Side-chain requirements of a minibinder against cysteine dioxygenase

The target was cysteine dioxygenase, with the sequence: MRAPDVTLNRQDGTPYLLRWHVIPRNKHFNIYLHKFLGSDDDRALHDHPWWFVSILLKGSYWEHRADGSRNLRKAPSIAFRRATVAHRVELVPLPIWSFEHDRWYEKPATTLIITGRVTRDWGFHCPNGWKHWRKFINHNGCGEK

The starting binder had the sequence: MKFSESERRVFYEIVRRYGIRIAREFYREYKASEGSIAAAIRFFRENGFSEKEIAEYIRILRQ

The predicted pose of the binder on its target:
């Protein structure tokens, strides 16, 4: 498999999400292959700039929602989400501790994502309000000090 | 410091019996002491481990 087109990293610089562009990126719709190596940042739920269909191909994960609930998604499954839905992905931990990174190893999950066109800016739902993704990444998350 | 199989066994036993927070504290202090048995004994006593548990864990750590 070729190198991913995008790698998203944890705060410690290790990768947590790999993305491949299944088709050339365009302004109408996109298809991404995602491999989760780690959970989403647990400081806030995030939304998206587009609606998407998520096909869980391998593994499982907990999806956290704005109402405080979490639901276990298991492969194979399919879901549709509007752009405004806030969530975060939490992988299932393995019973193996990483002494180097001070965390449990997590079981990877693979999804195929089909998106619509960009219709909005996206960001994080912090306790003090919605925060544009650029500000969250550049300004210490939700502003917790 | 690279942890031996025996040191990992003790870590997981502490996780099972006392939870991840205590286990992390043990290995942080144990690592800081560069694997000192005396430091391990002191940690176990300060955290209320029984003498039977202490003897068992020290036996494993010395392997």
């Amino acid at each position: 498999m070729r190198a991913p087109d995008v790698t998203l990293n944890r705060q410690d610089g290790t990768p947590y999400l790999l993305r491949w562009h299944v088709i050339p990126r365009n302004k109408h719709f996109n298809i991404y292959l995602h491999k989760f190596l780690g959970s989403d940042d647990d400081r806030a739920l995030h939304d998206h700039p587009w609606w998407f269909v998520s096909i869980l191909l391998k593994g499982s994960y907990w999806e956290h929602r704005a109402d405080g609930s979490r639901n276990l998604r298991k492969a194979p499954s399919i879901a549709f989400r509007r752009a405004t839905v806030a969530h975060r992905v939490e992988l299932v931990p393995l019973p193996i501790w990483s002494f180097e990174h001070d965390r449990w190893y997590e079981k990877p999950a693979t999804t195929l994502i089909i998106t619509g066109r960009v219709t909005r800016d996206w960001g994080f739902h912090c306790p003090n309000g919605w925060k544009h993704w650029r500000k969250f990444i550049n300004h210490n998350g939700c502003g917790e000090k | 410091m690279k942890f031996s199989e025996s040191e990992r066994r003790v870590f997981y036993e502490i996780v099972r019996r006392y939870g991840i927070r205590i286990a992390r504290e043990f290995y942080r202090e144990y690592k800081a002491s560069e694997g000192s048995i005396a430091a391990a004994i002191r940690f176990f006593r300060e955290n209320g481990f029984s003498e039977k548990e202490i003897a068992e864990y020290i036996r494993i750590l010395r392997q």

All structures and effects on binding described here were predicted by computation, and none was measured.

1. The Ile20→Phe + Glu34→Gly variant of the binder was predicted to engage the target far less strongly than the starting design, which remained the baseline. Ile20, in helix 2, had rested against target Trp97 and Trp104, whereas the loop residue Glu34 had no lasting partner. The variant could not be placed reliably on the target, so the effects of a larger side chain and a potentially looser loop could not be separated.

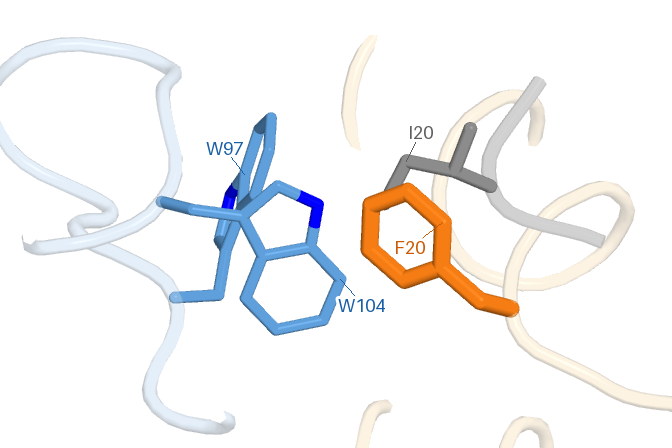
Ile20→Phe is shown beside target Trp97 and Trp104, with the old side chain gray, the new one orange and target residues blue. The close-ups each come from a single predicted structure, whose polar contacts are dashed; the text goes by what most predictions agree on, which may be fewer bonds.

2. The Tyr12→Trp + Ile20→Tyr variant bound far worse, according to the prediction, and had no dependable binding geometry. Tyr12, in helix 1, had lain against target Trp97 and hydrogen-bonded to its backbone. Tryptophan lacks the hydroxyl that probably made this bond, although the polar ring replacing Ile20 may also have contributed.

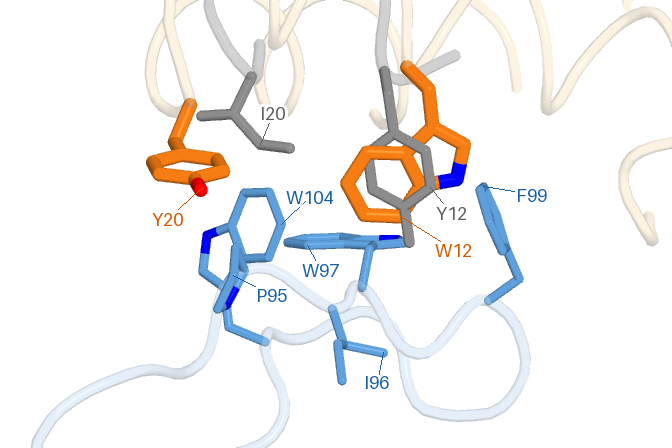
Tyr12→Trp + Ile20→Tyr is shown with target Trp97, Phe99 and Trp104.

3. In models of the complex, Phe11→Tyr + Tyr12→Thr bound far less favorably than the baseline. Phe11, in helix 1, had contacted the rings of target Trp97 and Phe99. No convincing arrangement emerged, but an added hydroxyl might suit that nonpolar site poorly, and threonine was probably too short to reach the target backbone as Tyr12 had.

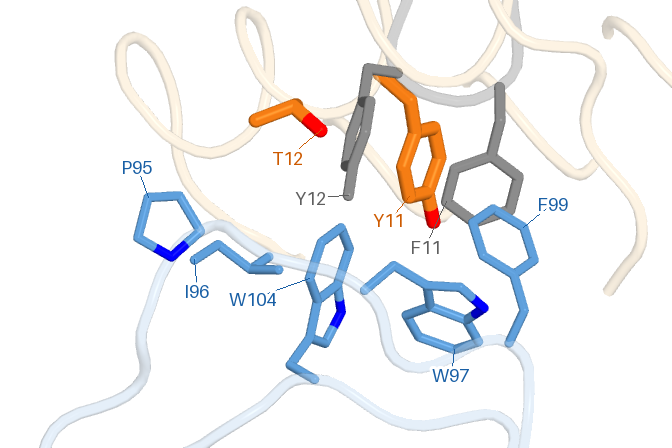
Phe11→Tyr + Tyr12→Thr is shown near target Trp97, Phe99 and Trp104.

4. With Glu5→Ala + Glu7→Pro + Ile20→Lys, recognition of the target was predicted to deteriorate sharply, and the binder's position became uncertain. Neither glutamate had made persistent contact with the target. Proline could have distorted helix 1, while lysine put a charge where Ile20 had met two target tryptophans.

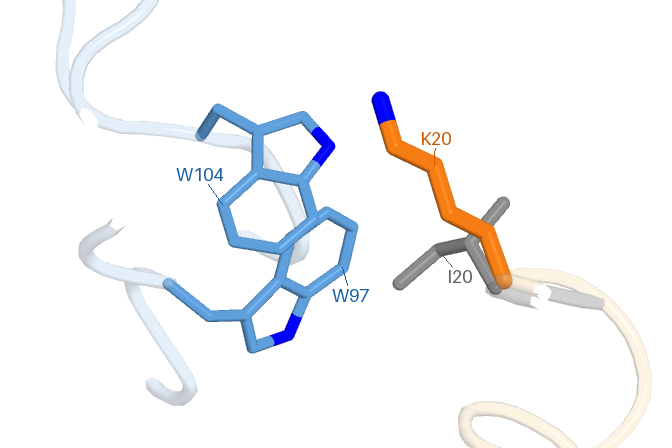
Ile20→Lys is shown by target Trp97 and Trp104, with the variant superimposed on the baseline pose.

5. The Ile14→Leu + Ile20→Lys variant was computed to engage the target less strongly than the baseline. Position 14, in helix 1, stayed out of steady contact, and Lys20 kept target Trp104 but lost Trp97. Binder Tyr12 shifted its packing from target Trp97 to Phe99, while binder Phe11 gained Trp104 and binder Tyr27 gained Trp97. These gains may not have offset the losses, which included the salt bridge from binder Arg24 to target Asp102.

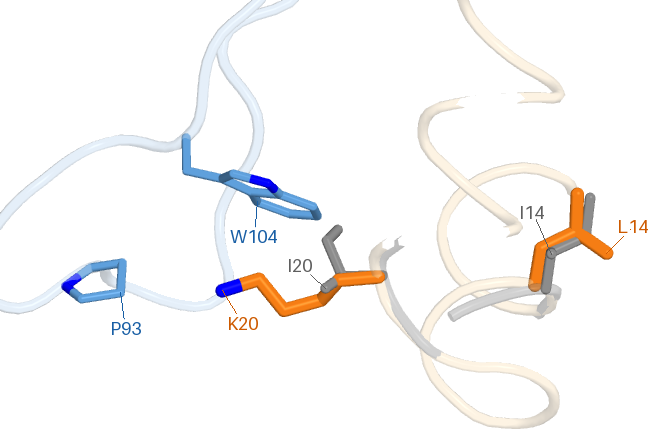
Ile14→Leu + Ile20→Lys is shown with target Pro93 and Trp104, the baseline binder overlaid on the new pose.

6. Predicted binding was much worse for Phe11→Met + Glu34→Gly, which gave no well-defined complex. Methionine is hydrophobic but lacks the flat ring that Phe11 had presented to target Trp97 and Phe99. However, the loop glycine had also appeared in variant 1 and might have been harmful itself.

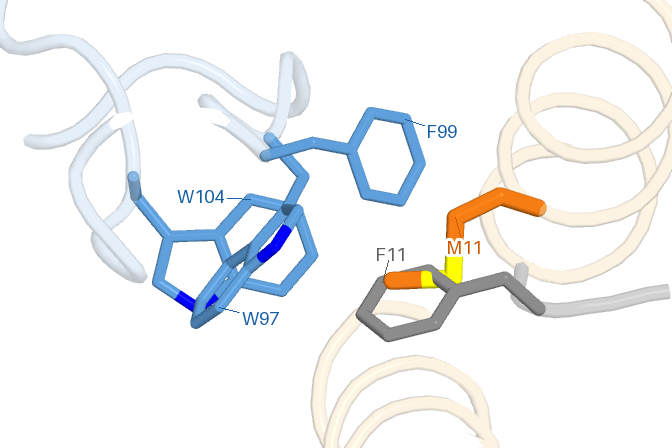
Phe11→Met is shown among target Trp97, Phe99 and Trp104.

7. When modelled with the target, Arg8→Lys + Tyr12→Trp bound far less favorably than the baseline and found no reliable orientation. Arg8, in helix 1, had leaned on target Phe99. Lysine preserved the charge but not the planar guanidinium group, which suits aromatic faces, and the simultaneous loss of the Tyr12 hydroxyl offered another plausible cause.

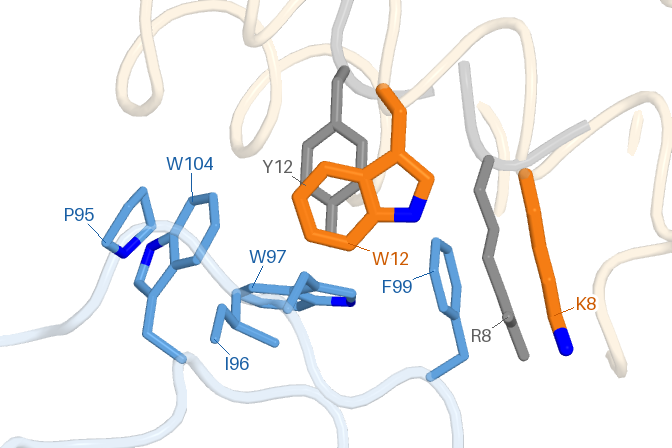
Arg8→Lys + Tyr12→Trp is shown with target Trp97, Phe99 and Trp104.

8. Introducing Ile20→Trp + Arg24→Lys + Tyr27→Met was predicted to impair recognition severely. These helix 2 residues had together touched target Trp97, Phe99 and Trp104, and Arg24 had also paired with target Asp102. With three contact residues changed and no trustworthy structure, the loss could not be assigned to any one.

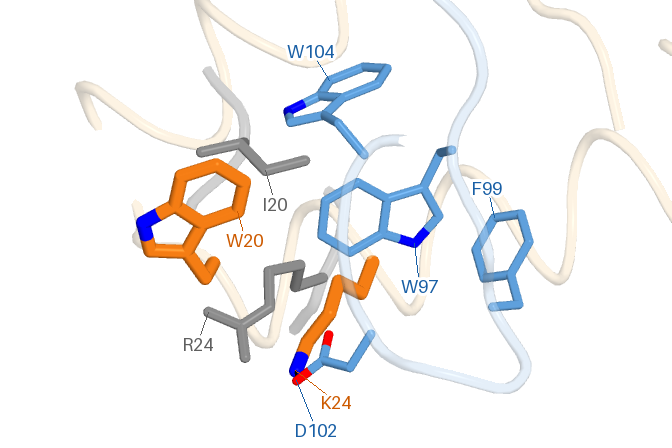
Ile20→Trp + Arg24→Lys is shown beside target Trp97, Phe99, Asp102 and Trp104.

9. The Phe11→Tyr + Tyr12→Arg variant had a far weaker computed interaction than the baseline, and its placement was unresolved. Arginine can donate hydrogen bonds, but perhaps could not reproduce the fit of Tyr12 against target Trp97. As in variant 3, the hydroxyl added at position 11 confounded that reading.

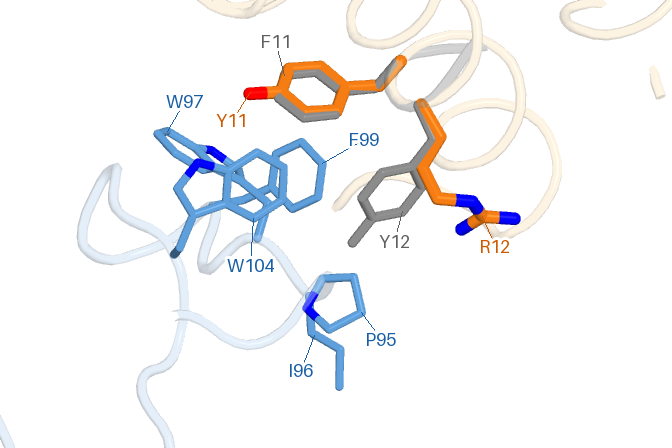
Phe11→Tyr + Tyr12→Arg is shown near target Trp97 and Phe99, with the variant set onto the baseline pose.

10. The Val15→Leu + Ile20→Glu + Ile41→Arg variant was expected to bind worse than the baseline. Leu15, in helix 1, retained valine's contact with target Trp104, and Glu20 touched and hydrogen-bonded to that tryptophan but lost Trp97. Position 41, in helix 3, had no stable partner before or after. Other contacts rearranged as in variant 5, and the new hydrogen bond may not have repaid the cost of a carboxylate on a largely nonpolar surface.

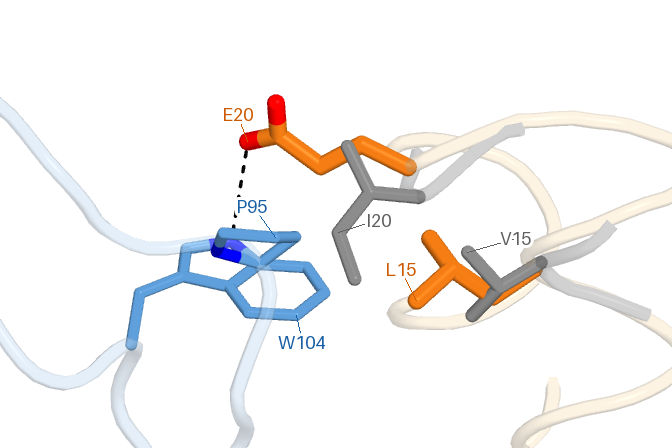
Val15→Leu + Ile20→Glu is shown with target Pro95 and Trp104, the baseline binder overlaid on the new pose.

11. In the calculations, Arg8→Leu + Phe11→Leu + Ile20→Trp bound much less favorably than the baseline, with no credible binding mode. The leucines removed two planar groups from residues touching target Phe99, and tryptophan, as in variant 8, may have been too bulky for position 20.

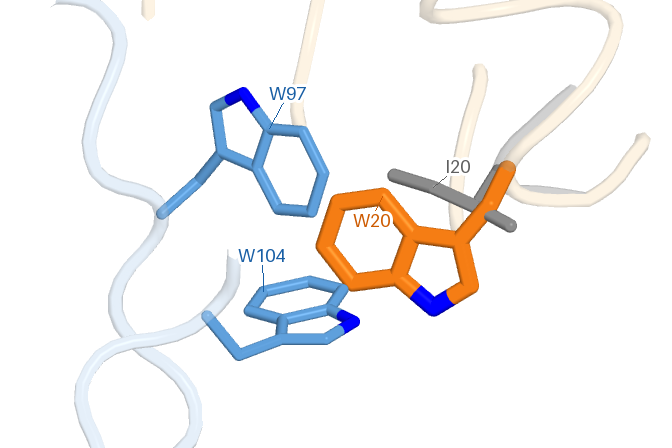
Ile20→Trp is shown by target Trp97 and Trp104, with the variant superimposed on the baseline pose.

12. With Tyr18→His + Ile20→Lys + Ile41→Arg, recognition was predicted to improve, and this variant became the baseline. Lys20 exchanged target Trp97 for Pro95 while keeping Trp104, plausibly through its aliphatic stem, and the surrounding contacts rearranged as in variants 5 and 10. Neither position 18, in helix 1, nor position 41 steadily touched the target. Since Lys20 and Arg41 had each appeared in poorer variants, the Pro95 contact was suggestive but did not identify the responsible mutation.

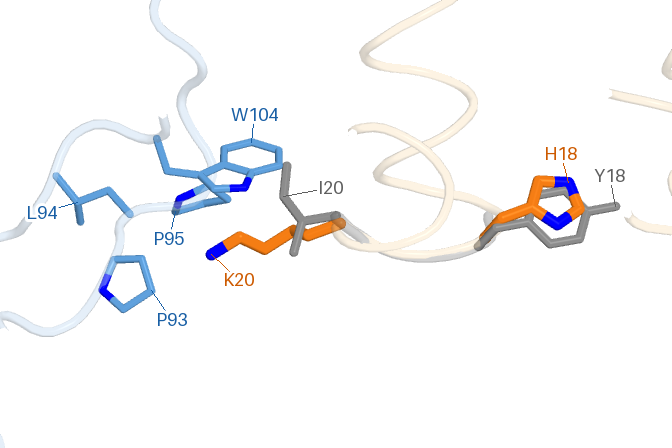
Tyr18→His + Ile20→Lys is shown with target Pro93, Leu94, Pro95 and Trp104, the previous binder overlaid on the new pose.

13. The His18→Tyr + Lys20→Phe variant was predicted to engage the target more strongly than that baseline, and replaced it. The restored Tyr18 made no regular contact, whereas Phe20 kept target Pro95 and Trp104 and added Pro93 and Leu94. A nonpolar ring probably complemented this proline-rich patch better than lysine. Phe20 had fared badly in variant 1, which differed only in having Gly34 and Ile41, so its setting evidently mattered.

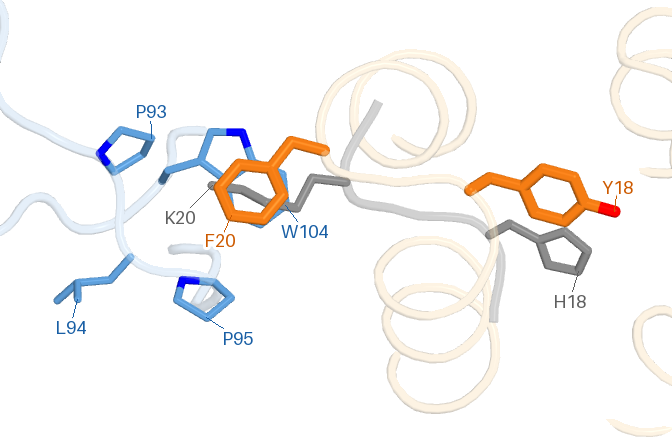
His18→Tyr + Lys20→Phe is shown beside target Pro93, Leu94, Pro95 and Trp104.

14. The Phe11→Leu + Lys31→Arg variant bound far worse in the prediction and could not be positioned with confidence. In the baseline, Phe11 touched target Trp97, Phe99 and Trp104, and Lys31, in helix 2, formed a salt bridge with target Asp102. Because arginine conserved the charge, loss of the ring seemed the likelier cause.

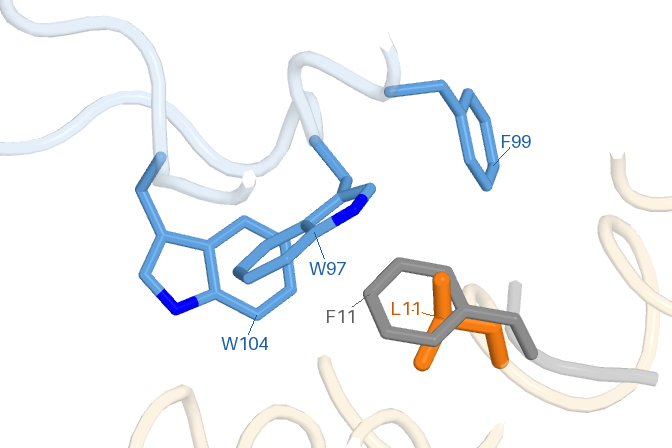
Phe11→Leu is shown among target Trp97, Phe99 and Trp104.

15. In the modelled complex, Val15→Leu + Glu25→Ser bound more favorably than the baseline, and both mutations were carried forward. Leu15 kept target Trp104 and also reached Pro95, while position 25, in helix 2, remained without a steady partner. The longer side chain may have extended the hydrophobic surface beside binder Phe20; alongside Glu20 in variant 10, it had not made this extra contact.

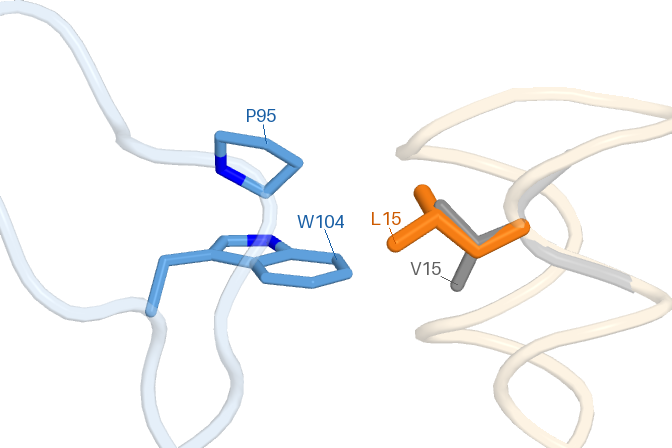
Val15→Leu is shown next to target Pro95 and Trp104.

16. Introducing Phe3→Val + Tyr27→Ile was predicted to weaken recognition greatly relative to the new baseline. Both the loop position 3 and position 27 still touched target Phe99, but isoleucine lost tyrosine's packing with target Trp97 and Asp102 and its hydrogen bond to the latter. The binder shifted, and its Phe11, Tyr12 and Leu15 lost target Trp104, Phe99 and Pro95, respectively. Binder Met1 gained packing and a backbone hydrogen bond with Phe99, and binder Phe20 reached Trp97, apparently without compensating.

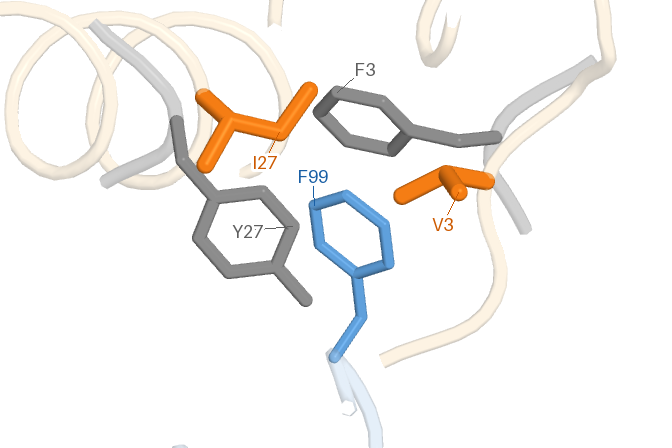
Phe3→Val + Tyr27→Ile is shown with target Phe99, the baseline binder overlaid on the new pose.

17. The Leu15→Ile + Arg24→Trp + Tyr27→Phe variant was computed to engage the target far less strongly than the baseline, leaving its contacts undetermined. Phenylalanine lacked the hydroxyl with which Tyr27 presumably bonded to target Asp102. Branching near the backbone at position 15, or added bulk where Arg24 had met target Trp97, could also have interfered.

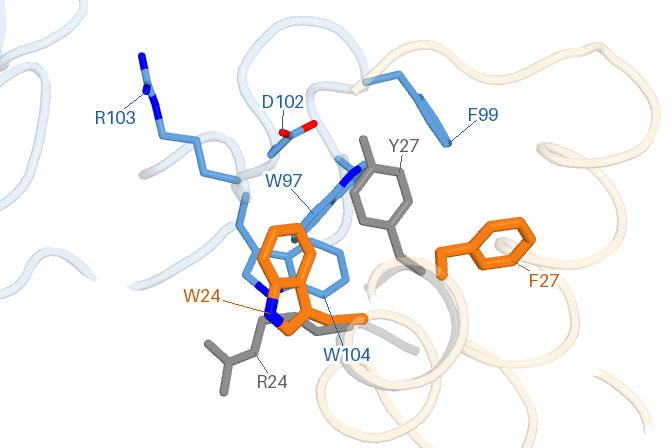
Arg24→Trp + Tyr27→Phe is shown near target Trp97, Phe99 and Asp102, with the variant set onto the baseline pose.

18. The Arg8→Trp + Leu15→Trp variant was expected to bind much worse than the baseline. Arg8 had contacted target Phe99, and Leu15 had fitted against target Pro95 and Trp104. Either indole might have crowded the interface, but the modelled complex was too uncertain to show this.

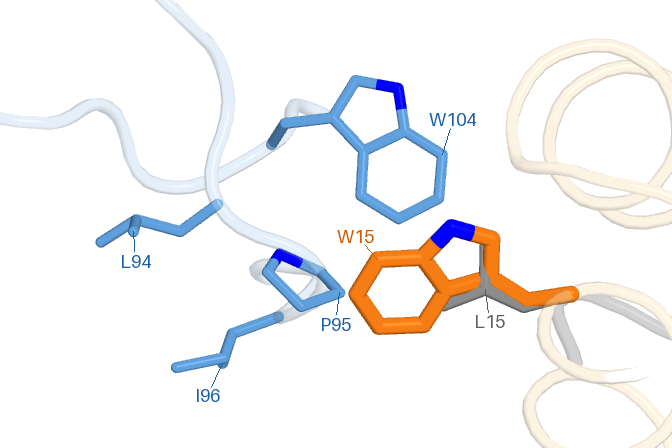
Leu15→Trp is shown by target Pro95 and Trp104, with the variant superimposed on the baseline pose.

19. When modelled with the target, Phe11→Met + Leu15→Phe + Phe20→Ile bound far less favorably than the baseline and adopted no clear orientation. The mutations removed the rings facing the target's aromatic cluster and its Pro93–Pro95 segment, and enlarged position 15. All three replacements were nonpolar, suggesting that shape mattered as well as hydrophobicity.

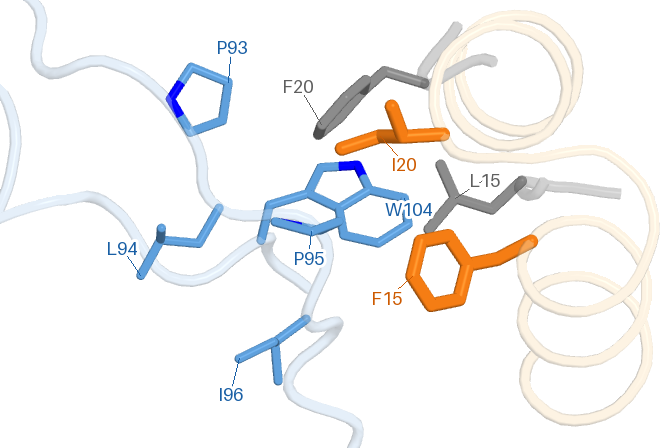
Leu15→Phe + Phe20→Ile is shown beside target Pro93, Leu94, Pro95 and Trp104.

Variant 15 ranked highest overall. It differed from the start by Val15→Leu + Ile20→Phe + Glu25→Ser + Ile41→Arg and was predicted to bind far better, through a confidently modelled interface.

Its sequence was: MKFSESERRVFYEILRRYGFRIARSFYREYKASEGSIAAARRFFRENGFSEKEIAEYIRILRQ

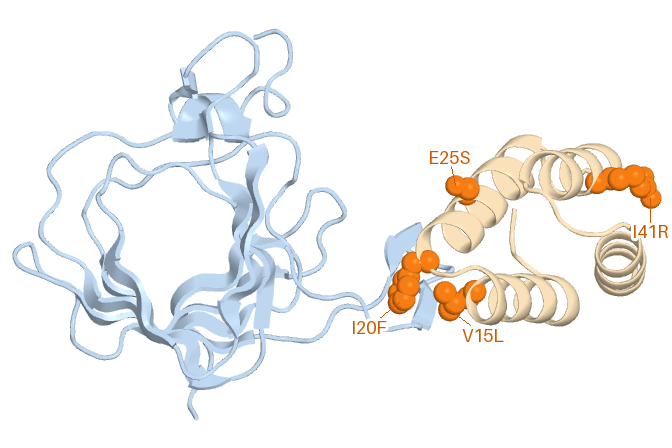
The whole final complex is shown with the target pale blue, the binder pale orange and the side chains that differ from the start as orange spheres.

The predictions favored a binder that surrounded target Trp97, Phe99 and Trp104 and extended onto the Pro93–Pro95 loop. On the binder, this meant phenylalanine at position 11 touching all three aromatic residues, a medium-sized aliphatic leucine at 15, and phenylalanine at 20 spanning the loop and Trp104. Tyrosines at 12 and 27 combined packing with hydrogen bonds to the target's Trp97 backbone and Asp102, respectively, and binder Lys31 supplied a positive partner for Asp102. Binder Phe3 and Arg8 covered target Phe99, while binder Ala23 and Arg24 met target Trp104 and Trp97, respectively. Contacts did not explain any contribution from binder Ser25 or Arg41.

The predictions disfavored variants that replaced binder Arg8, Phe11, Tyr12, Arg24 or Tyr27, or that placed an aromatic ring at 15, tryptophan, tyrosine or glutamate at 20, proline at 7 or glycine at 34. Because every variant combined mutations, each of these preferences remained an inference.